Engineer: The site is on a Fur family transcriptional regulator from Arsenicicoccus. Its helices mix aspartates and glutamates with hydrophobic side chains, beside a strand and loops. How does a nanobody cover such a surface when stripping water from a carboxylate is so costly?

The target sequence: MGQDVDAIFRNHGLRVTSQRRRVVAALGRLQHATPDQLSREVDGDGGDALPLSTIYRNLDTLTELGVVAATRLTEGPPTYHLVDHATHLHLVCNGCGAITEAPLAVADELVETLYDRDGFVADLRHLPVRGWCARCAPERSQEDRHHDHPRHPHQH

The starting nanobody: QVQLVESGGGLVQAGDSLRLSCAASGLTFSRYTMGWFRQAPGREREFVASISRSGITRYGTDSVKGRFAISRDNAKNTMYLQMNSLKPEDTAVYYCAAERVYAGRGLQIYWGQGTQVTVSS

Structure prediction before any mutation:
Amino acid sequence: MGQDVDAIFRNHGLRVTSQRRRVVAALGRLQHATPDQLSREVDGDGGDALPLSTIYRNLDTLTELGVVAATRLTEGPPTYHLVDHATHLHLVCNGCGAITEAPLAVADELVETLYDRDGFVADLRHLPVRGWCARCAPERSQEDRHHDHPRHPHQH
Amino acid sequence: QVQLVESGGGLVQAGDSLRLSCAASGLTFSRYTMGWFRQAPGREREFVASISRSGITRYGTDSVKGRFAISRDNAKNTMYLQMNSLKPEDTAVYYCAAERVYAGRGLQIYWGQGTQVTVSS
């Protein structure tokens, strides 16, 4: 992800420290990295070496800011990556075919429940959520109503 | 600001017990999976145990299972690791971790500063 490091920090109202700039830049180059891998990449960028404890401290701050997230693939340390804020859920109406978007945050309880029960870290990027929009849902659920006309296509 | 502060480490003899504590602040403790990792010199940090927000426990290797017990007290915002029958191979810095997953932001992990456990022969 070729994000502008300075823009990331400005959007979160933080001063850009040399250490944080280096950590974010290194993570952007690696895409996915353990803290040990990140420490080695940072140490190779021409600046002063940063202890592993400093890498973890910076990752905590970046996590709190929503800039980075982790993945656990093994019993070892987690890998980290930059958060991609450009994704949404797609709501697809089975009745009329309309597609709308919802923020991924509406699915936080689902994702937390799957993690709590199963250790499963759900990836909902690009997931279509199928159902019936507000216009189509009443017609779907009213099966005992007399049908005097075929249902017409409509837009949301 | 999220802070995780470990305590209870120290120098003990093989066969001794220790109880580690992790006090958490700056987060809604009951919403987090809490866990312990450890790191010996020259090795990567490794998973020891976790306890989910609903109380489901997990342990890393069979060698710690049955000797270590993780628990949490949400009223005190504190997680514990009871370590029994300690062995020299358990010598490491033990780190508290707090984890929460979000659909958009992914898995978020916060770390404590660590507490040293040293088990001598």
């Amino acid at each position: 992800m070729g994000q502008d490091v300075d823009a990331i920090f400005r959007n979160h109202g933080l001063r850009v420290t040399s250490q944080r700039r280096r950590v974010v830049a290194a993570l952007g180059r690696l895409q996915h990295a353990t803290p040990d891998q990140l420490s080695r990449e940072v140490d190779g960028d021409g600046g002063d070496a940063l202890p592993l404890s400093t890498i973890y401290r910076n990752l905590d701050t970046l996590t709190e800011l929503g800039v980075v997230a982790a993945t656990r693939l093994t019993e070892g340390p987690p890998t980290y990556h930059l958060v991609d804020h450009a994704t949404h859920l797609h709501l697809v109406c089975n009745g009329c075919g309309a597609i709308t978007e919802a923020p991924l945050a509406v699915a936080d309880e689902l994702v937390e429940t799957l993690y709590d029960r199963d250790g499963f870290v759900a990836d909902l990027r690009h997931l279509p959520v199928r159902g019936w929009c507000a216009r189509c849902a009443p017609e779907r659920s009213q099966e005992d109503r007399h049908h005097d006309h075929p249902r017409h296509p409509h837009q949301h | 600001q999220v802070q995780l502060v470990e305590s209870g480490g120290g120098l003990v003899q093989a066969g001794d017990s220790l109880r580690l504590s992790c006090a958490a602040s700056g987060l809604t403790f009951s919403r987090y999976t809490m866990g312990w990792f450890r790191q010996a010199p020259g090795r990567e940090r490794e998973f020891v145990a976790s306890i989910s927000r609903s109380g489901i426990t997990r342990y890393g290797t069979d060698s710690v299972k049955g000797r270590f017990a993780i628990s949490r007290d949400n009223a005190k915002n504190t997680m514990y690791l009871q370590m029994n029958s300690l062995k020299p191979e358990d010598t490491a810095v033990y780190y508290c971790a707090a984890e929460r997953v979000y659909a958009g932001r992914g898995l978020q992990i916060y770390w404590g500063q660590g507490t040293q456990v040293t088990v001598s022969s």

Analyst: Every structure and outcome here is computed, with no experiment behind it. Numbering runs sequentially along each chain, not by an antibody scheme. Each mutant is made from the baseline, the best design so far, and compared with it.

Engineer: Do the binder replacements Arg31Val in CDR1 and Ser54Tyr in CDR2 leave binding unchanged?

Analyst: No, predicted binding goes down sharply. Arg31 forms salt bridges with the target's Glu109 and Glu112, and Ser54 hydrogen-bonds to its Asp116. The mutant has no reliable placement. Valine removes a charge and tyrosine adds bulk, so either could be responsible.

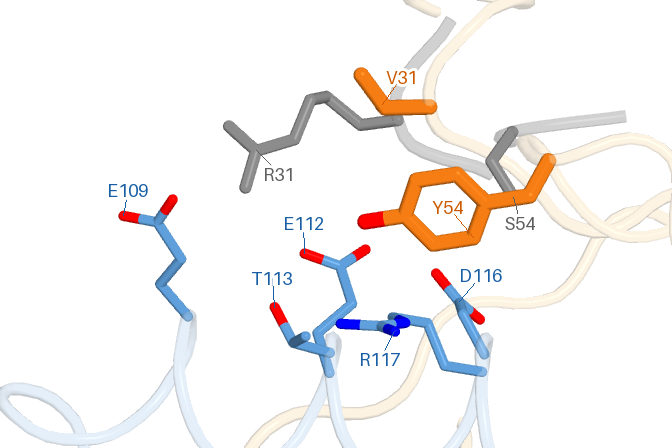
Arg31Val and Ser54Tyr near the target's Glu109, Glu112 and Asp116, with old side chains gray, new ones orange and target residues blue. In every panel, a dashed line is a polar contact in that particular model; only those that persist from model to model count as bonds in the text.

Engineer: In what direction, if any, would Ala103Met in CDR3 move binding?

Analyst: Far downward, by prediction. Ala103 nestles against the target's Leu104, Ala107 and Val111, while its backbone hydrogen-bonds to Asp108. Methionine suits hydrophobic neighbours, yet the complex becomes uncertain, which suggests too little room for it.

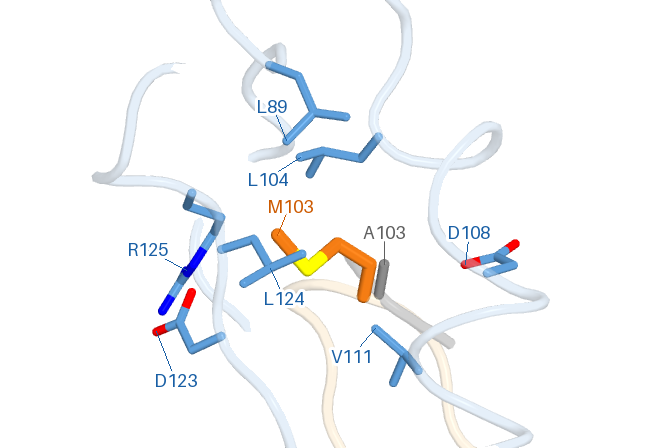
Ala103Met with the target's Leu104, Asp108 and Val111.

Engineer: Is Glu99Lys with Ala103Ser, both in CDR3, deleterious?

Analyst: Yes, strongly deleterious in the prediction, with no dependable binding geometry. Glu99 makes a salt bridge with the target's Arg72 and a hydrogen bond to its Tyr115. Lysine would bring like charges together, and serine would put a hydroxyl among hydrophobic groups. Their effects cannot be separated.

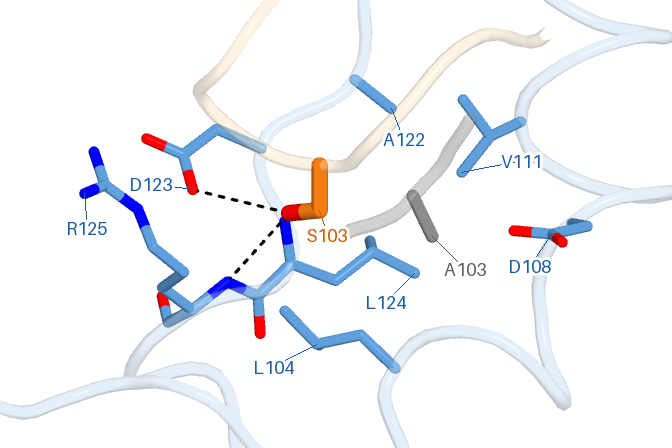
Ala103Ser with the target's Leu104, Asp108 and Val111.

Engineer: Do Val101Arg and Ala103Phe weaken the interaction?

Analyst: Yes, they are predicted to weaken it greatly. The binder's Val101 rests against the target's Val111, Glu112 and Tyr115. Arginine might reach the glutamate, but both replacements add bulk to a closely fitted stretch of CDR3. Crowding could explain why no convincing complex emerges.

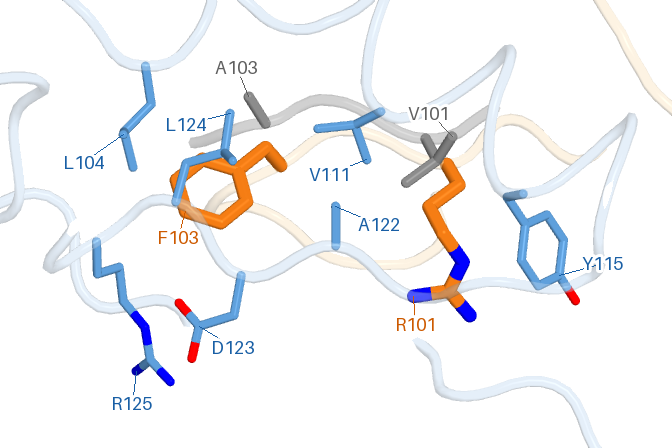
Val101Arg and Ala103Phe with the target's Leu104, Val111 and Tyr115.

Engineer: In the computational model, does Gln108Phe in CDR3 tighten or loosen the complex?

Analyst: It loosens the modelled complex severely, leaving the binder's position in doubt. Gln108 lies against the target's Thr63 and hydrogen-bonds to its backbone. A phenyl ring cannot make that bond, so the amide probably matters.

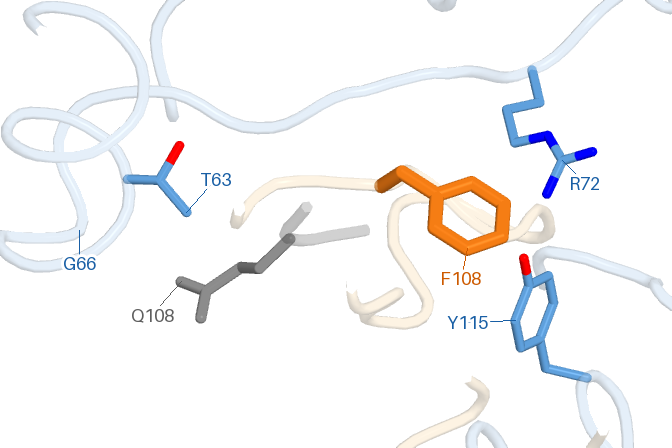
Gln108Phe laid onto the earlier design's pose, near the target's Thr63 and Gly66.

Engineer: Tell me whether Ile56Asp in CDR2 with Arg100Asn in CDR3 leaves binding better or worse.

Analyst: Much worse, as predicted, and without a trustworthy pose. Ile56 only grazes the target's Asp116 and Arg117, whereas Arg100 forms a salt bridge with its Glu112. Both replacements make the binder more negative opposite an acidic helix, a plausible shared cost. The starting design remains the baseline.

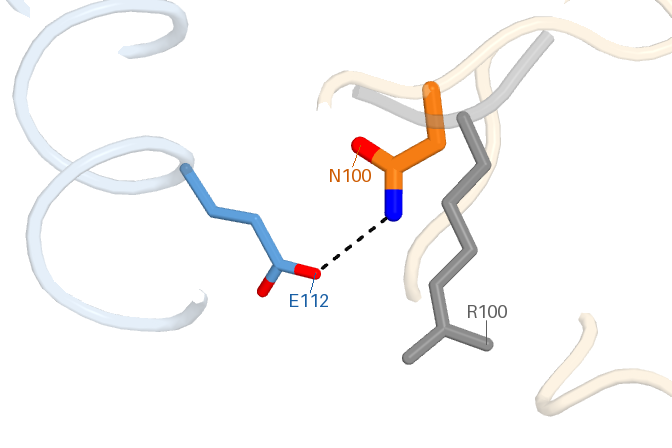
Arg100Asn with the target's Glu112.

Engineer: Does Tyr110Phe in CDR3 leave binding unchanged?

Analyst: No, predicted binding goes up, and this mutant becomes the baseline. Both rings lie against the target's Asp60, Thr63 and Glu64, so the contacts do not explain the gain. Tyrosine's hydroxyl shows no hydrogen bond to the target, and removing it may save the cost of burying an unpaired polar group.

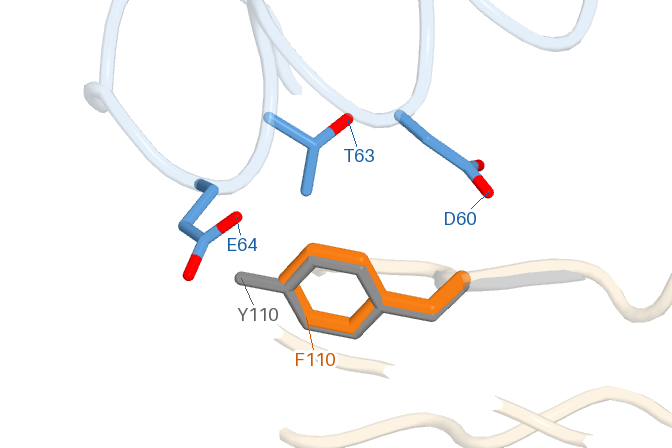
Tyr110Phe with the target's Asp60, Thr63 and Glu64.

Engineer: Which way, if any, would Arg100Lys with Gln108Trp move binding?

Analyst: Steeply downward in the model, which finds no secure placement. In this baseline the binder's Gln108 touches the target's Thr63 and bonds to the backbone of Val68. Lysine keeps the charge facing the target's Glu112, though with different geometry. Since phenylalanine alone is damaging at 108, tryptophan is the likelier cause, but it is not isolated.

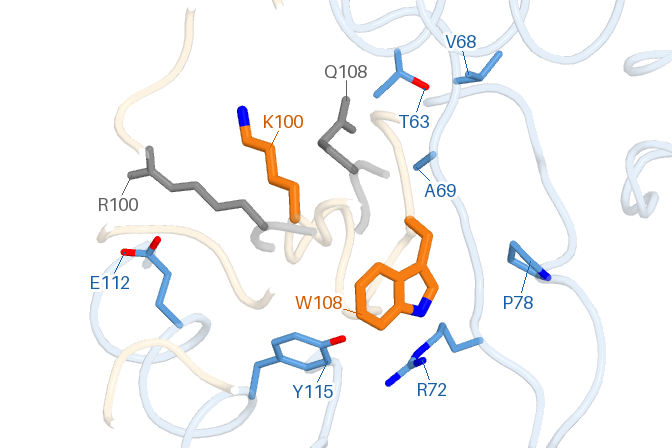
Arg100Lys and Gln108Trp laid onto the earlier design's pose, near the target's Thr63, Val68 and Glu112.

Engineer: Is Arg53Phe in CDR2 with Arg105Leu in CDR3 deleterious?

Analyst: No, the pair is predicted to be advantageous, and it joins Tyr110Phe in the baseline. Arg53 forms salt bridges with the target's Glu109 and Glu112. Phe53 gives those up, keeps the backbone hydrogen bond to the target's Asp116 and leans on that residue. Arg105 rests on the target's His85, whereas Leu105 only brushes it and its neighbours.

Elsewhere, the binder's Gln108 regains its bond to the target's Thr63 backbone, and Arg31 loses its bridge to Glu109. Exposed salt bridges may be worth little here, since water competes for both partners. Neither replacement can take the credit alone.

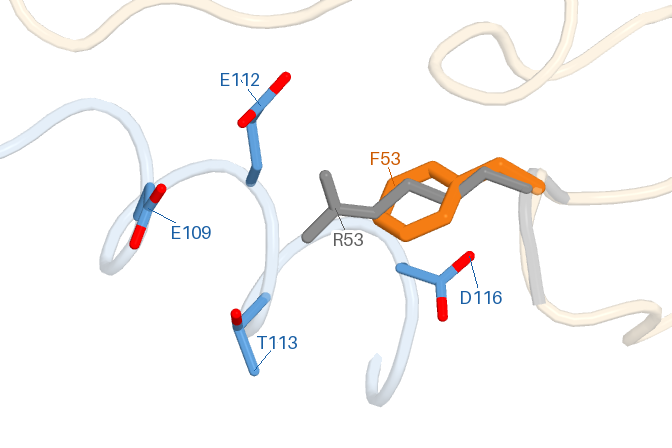
Arg53Phe with the target's Glu109, Glu112 and Asp116.

Engineer: Does Tyr102Leu in CDR3 weaken the interaction?

Analyst: No, the predicted interaction is essentially unaffected, so the baseline keeps tyrosine. Leucine lies against the target's Asp108 just as tyrosine does, suggesting that the ring is dispensable. The binder's Leu107 gains contact with the target's Thr71, while Val101 loses contact with Glu112.

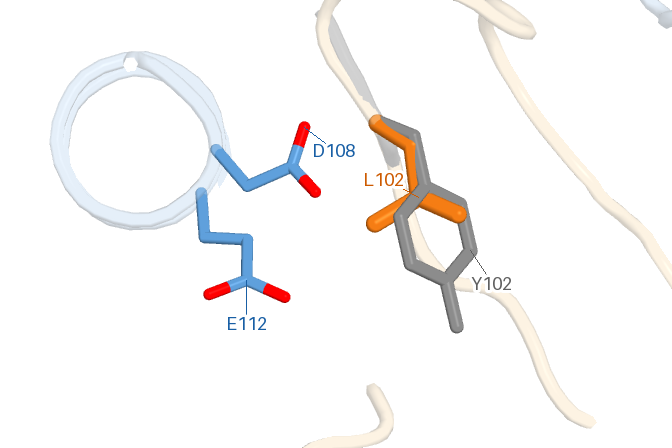
Tyr102Leu with the target's Asp108 and Glu112.

Engineer: Do Arg31His in CDR1 and Ile109Phe in CDR3 tighten or loosen the complex?

Analyst: They loosen the modelled complex. Histidine, shorter and mostly uncharged, loses Arg31's salt bridge to the target's Glu112. Ile109 fits against the target's Ala70, Arg72 and Pro78, and phenylalanine lets go of Ala70. The binder's Ser54 also loses its backbone bond to the target's Asp116. New contacts, including a backbone bond from the binder's Val2 to Glu64, apparently do not compensate.

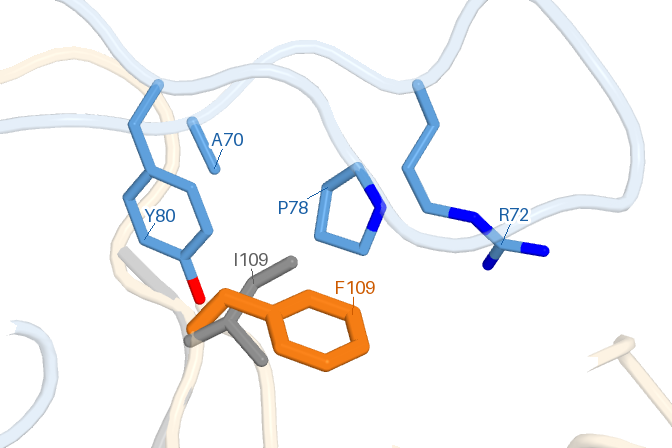
Ile109Phe with the target's Ala70, Arg72 and Pro78.

Engineer: Tell me whether Ser52His in CDR2 with Tyr102Ile leaves binding better or worse.

Analyst: Far worse, according to the prediction. His52 retains serine's hydrogen bond to the target's Asp116 and presses against it, but the binder's Phe53 loses its packing there and Ser54 its backbone bond. The larger ring may displace its neighbours. Ile102 also has no lasting target contact, so branching near the backbone may suit that position less than leucine's shape.

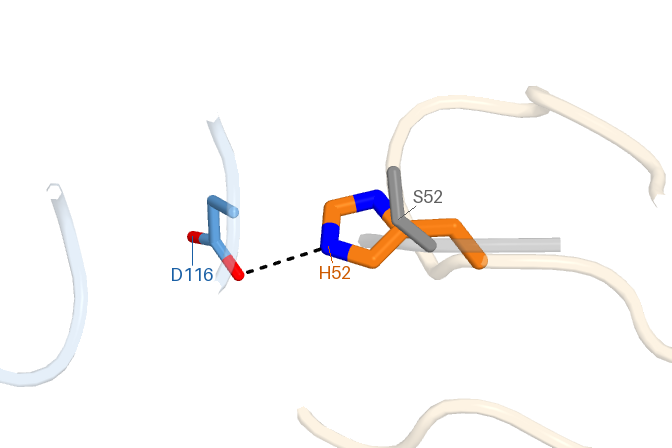
Ser52His with the target's Asp116.

Engineer: Do Gly104Ser and Ile109Val, both in CDR3, leave binding unchanged?

Analyst: No, predicted binding goes down. Serine rests on the target's Leu104, which glycine only skims. Valine, a carbon shorter than isoleucine, no longer sits firmly against the target's Ala70, Arg72 and Pro78. The binder's Phe47 and Glu99 lose their packing on Arg72 too, suggesting a wider loosening of that patch.

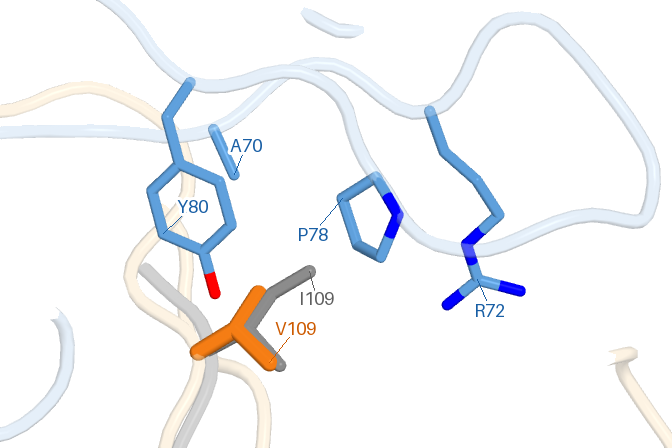
Ile109Val with the target's Ala70, Arg72 and Pro78.

Engineer: In what direction, if any, would Leu107Val in CDR3 move binding?

Analyst: Downward, by prediction. Valine keeps the backbone-to-backbone hydrogen bond with the target's Ala70 and still touches Ala70 and Tyr115, but it trades Arg72 for Thr71. The binder's Glu99 loses its salt bridge to Arg72, and Phe47 shifts from Arg72 to the target's Thr74. Leucine's extra reach probably helps hold that arginine where its partners can meet it.

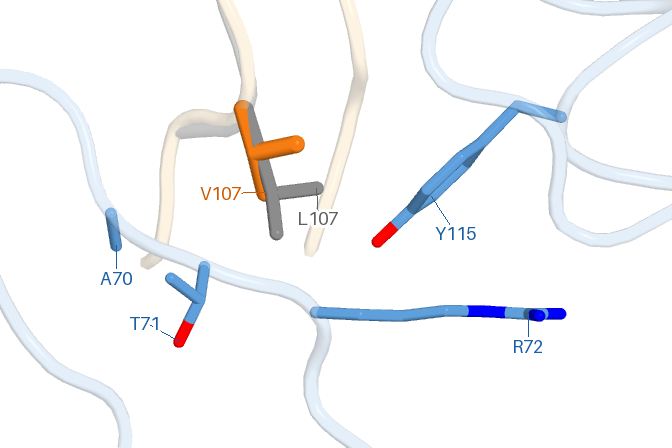
Leu107Val with the target's Ala70, Thr71, Arg72 and Tyr115.

Engineer: Is Arg58Ser in CDR2 with Tyr102His deleterious?

Analyst: Yes, it is predicted to be deleterious. Neither residue at binder position 58 has a persistent target contact, and His102 exchanges tyrosine's packing on the target's Asp108 for a hydrogen bond. Further away, the binder's Phe47 and Glu99 stop packing on the target's Arg72. The local contacts do not clearly explain the loss, but a new hydrogen bond evidently guarantees nothing.

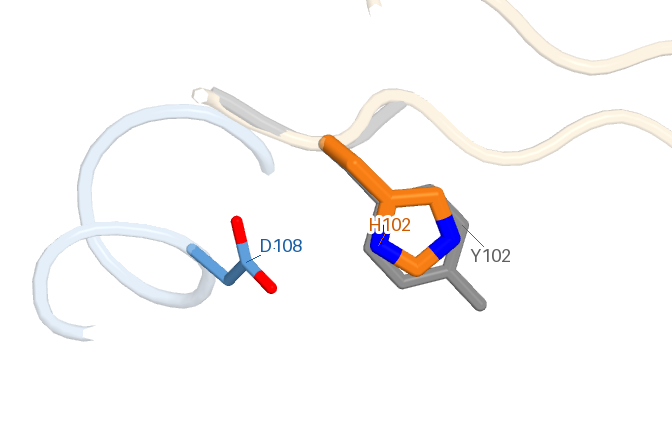
Tyr102His with the target's Asp108.

Engineer: Does Gly104Ser alone weaken the interaction?

Analyst: No, the modelled interaction is about the same, and the baseline keeps glycine. Serine gains contact with the target's Leu104, while the binder's Tyr102 loses contact with Asp108. This points to Ile109Val as the likely cost in the earlier pair.

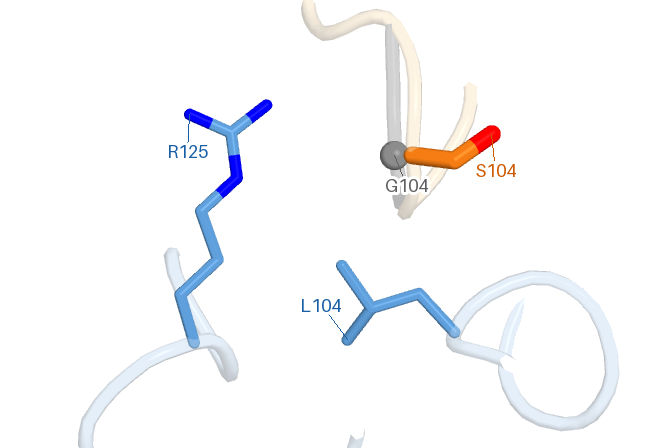
Gly104Ser with the target's Leu104 and Arg125.

Engineer: Do Gly104Pro and Gly106Pro in CDR3 tighten or loosen the complex?

Analyst: They loosen the predicted complex drastically, and no credible pose remains. Both glycines touch the target only lightly, Gly106 at Ala69. Proline restricts backbone angles, so the loop may be unable to adopt the shape that seats the binder's Ala103 and Leu107.

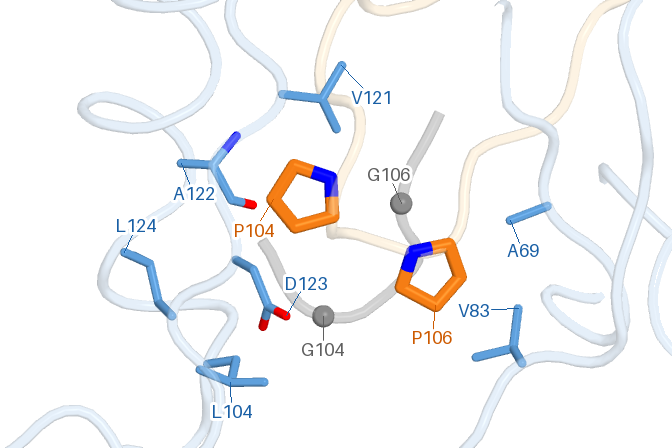
Gly104Pro and Gly106Pro laid onto the earlier design's pose, near the target's Ala69, Val83 and Leu104.

Engineer: Which design comes out best overall?

Analyst: The one carrying Arg53Phe, Arg105Leu and Tyr110Phe. It is predicted to bind far better than the start, although confidence in its interface is only moderate.

Its sequence: QVQLVESGGGLVQAGDSLRLSCAASGLTFSRYTMGWFRQAPGREREFVASISFSGITRYGTDSVKGRFAISRDNAKNTMYLQMNSLKPEDTAVYYCAAERVYAGLGLQIFWGQGTQVTVSS

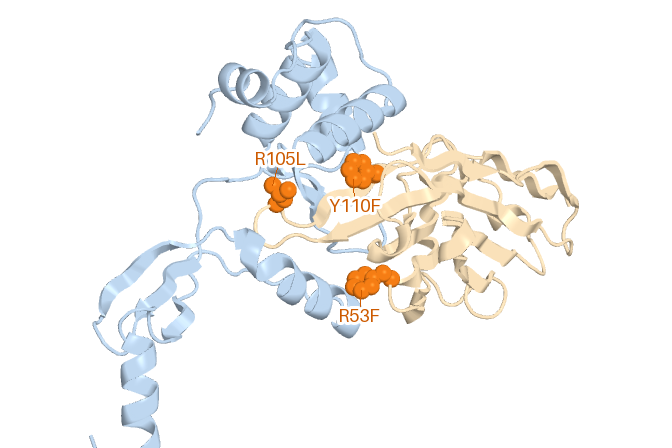
The whole final complex, with the target pale blue, the binder pale orange and the side chains that differ from the start as orange spheres.

Engineer: What does this target want from a binder?

Analyst: The predictions favor a closely fitted CDR3. Small Ala103 and compact Val101 meet the target's helix around Val111. Leu107 and Ile109 supply aliphatic side chains long enough to pack against the target's Ala70 and Arg72, with Glu99 pairing with that arginine. Gln108 offers an amide to the target's backbone, and position 110 does better with phenylalanine than tyrosine. The binder's framework residues Arg45, Phe47 and Trp111 also contribute contacts, though none is varied.

On the acidic helix, the favored design keeps Arg31 and Arg100 facing the target's Glu112, and small hydrogen-bonding serines at 52 and 54 facing Asp116, though these are only changed in pairs. Not every positive charge is needed, since Phe53 and Leu105 together outperform the arginines. Leucine at 102 and serine at 104 are each tolerated.

The predictions argue against bulk at 103, aromatic rings at 108 and shorter side chains at 107 or 109. Less directly, they also argue against reversing the charge at 99 and placing prolines at 104 and 106 together.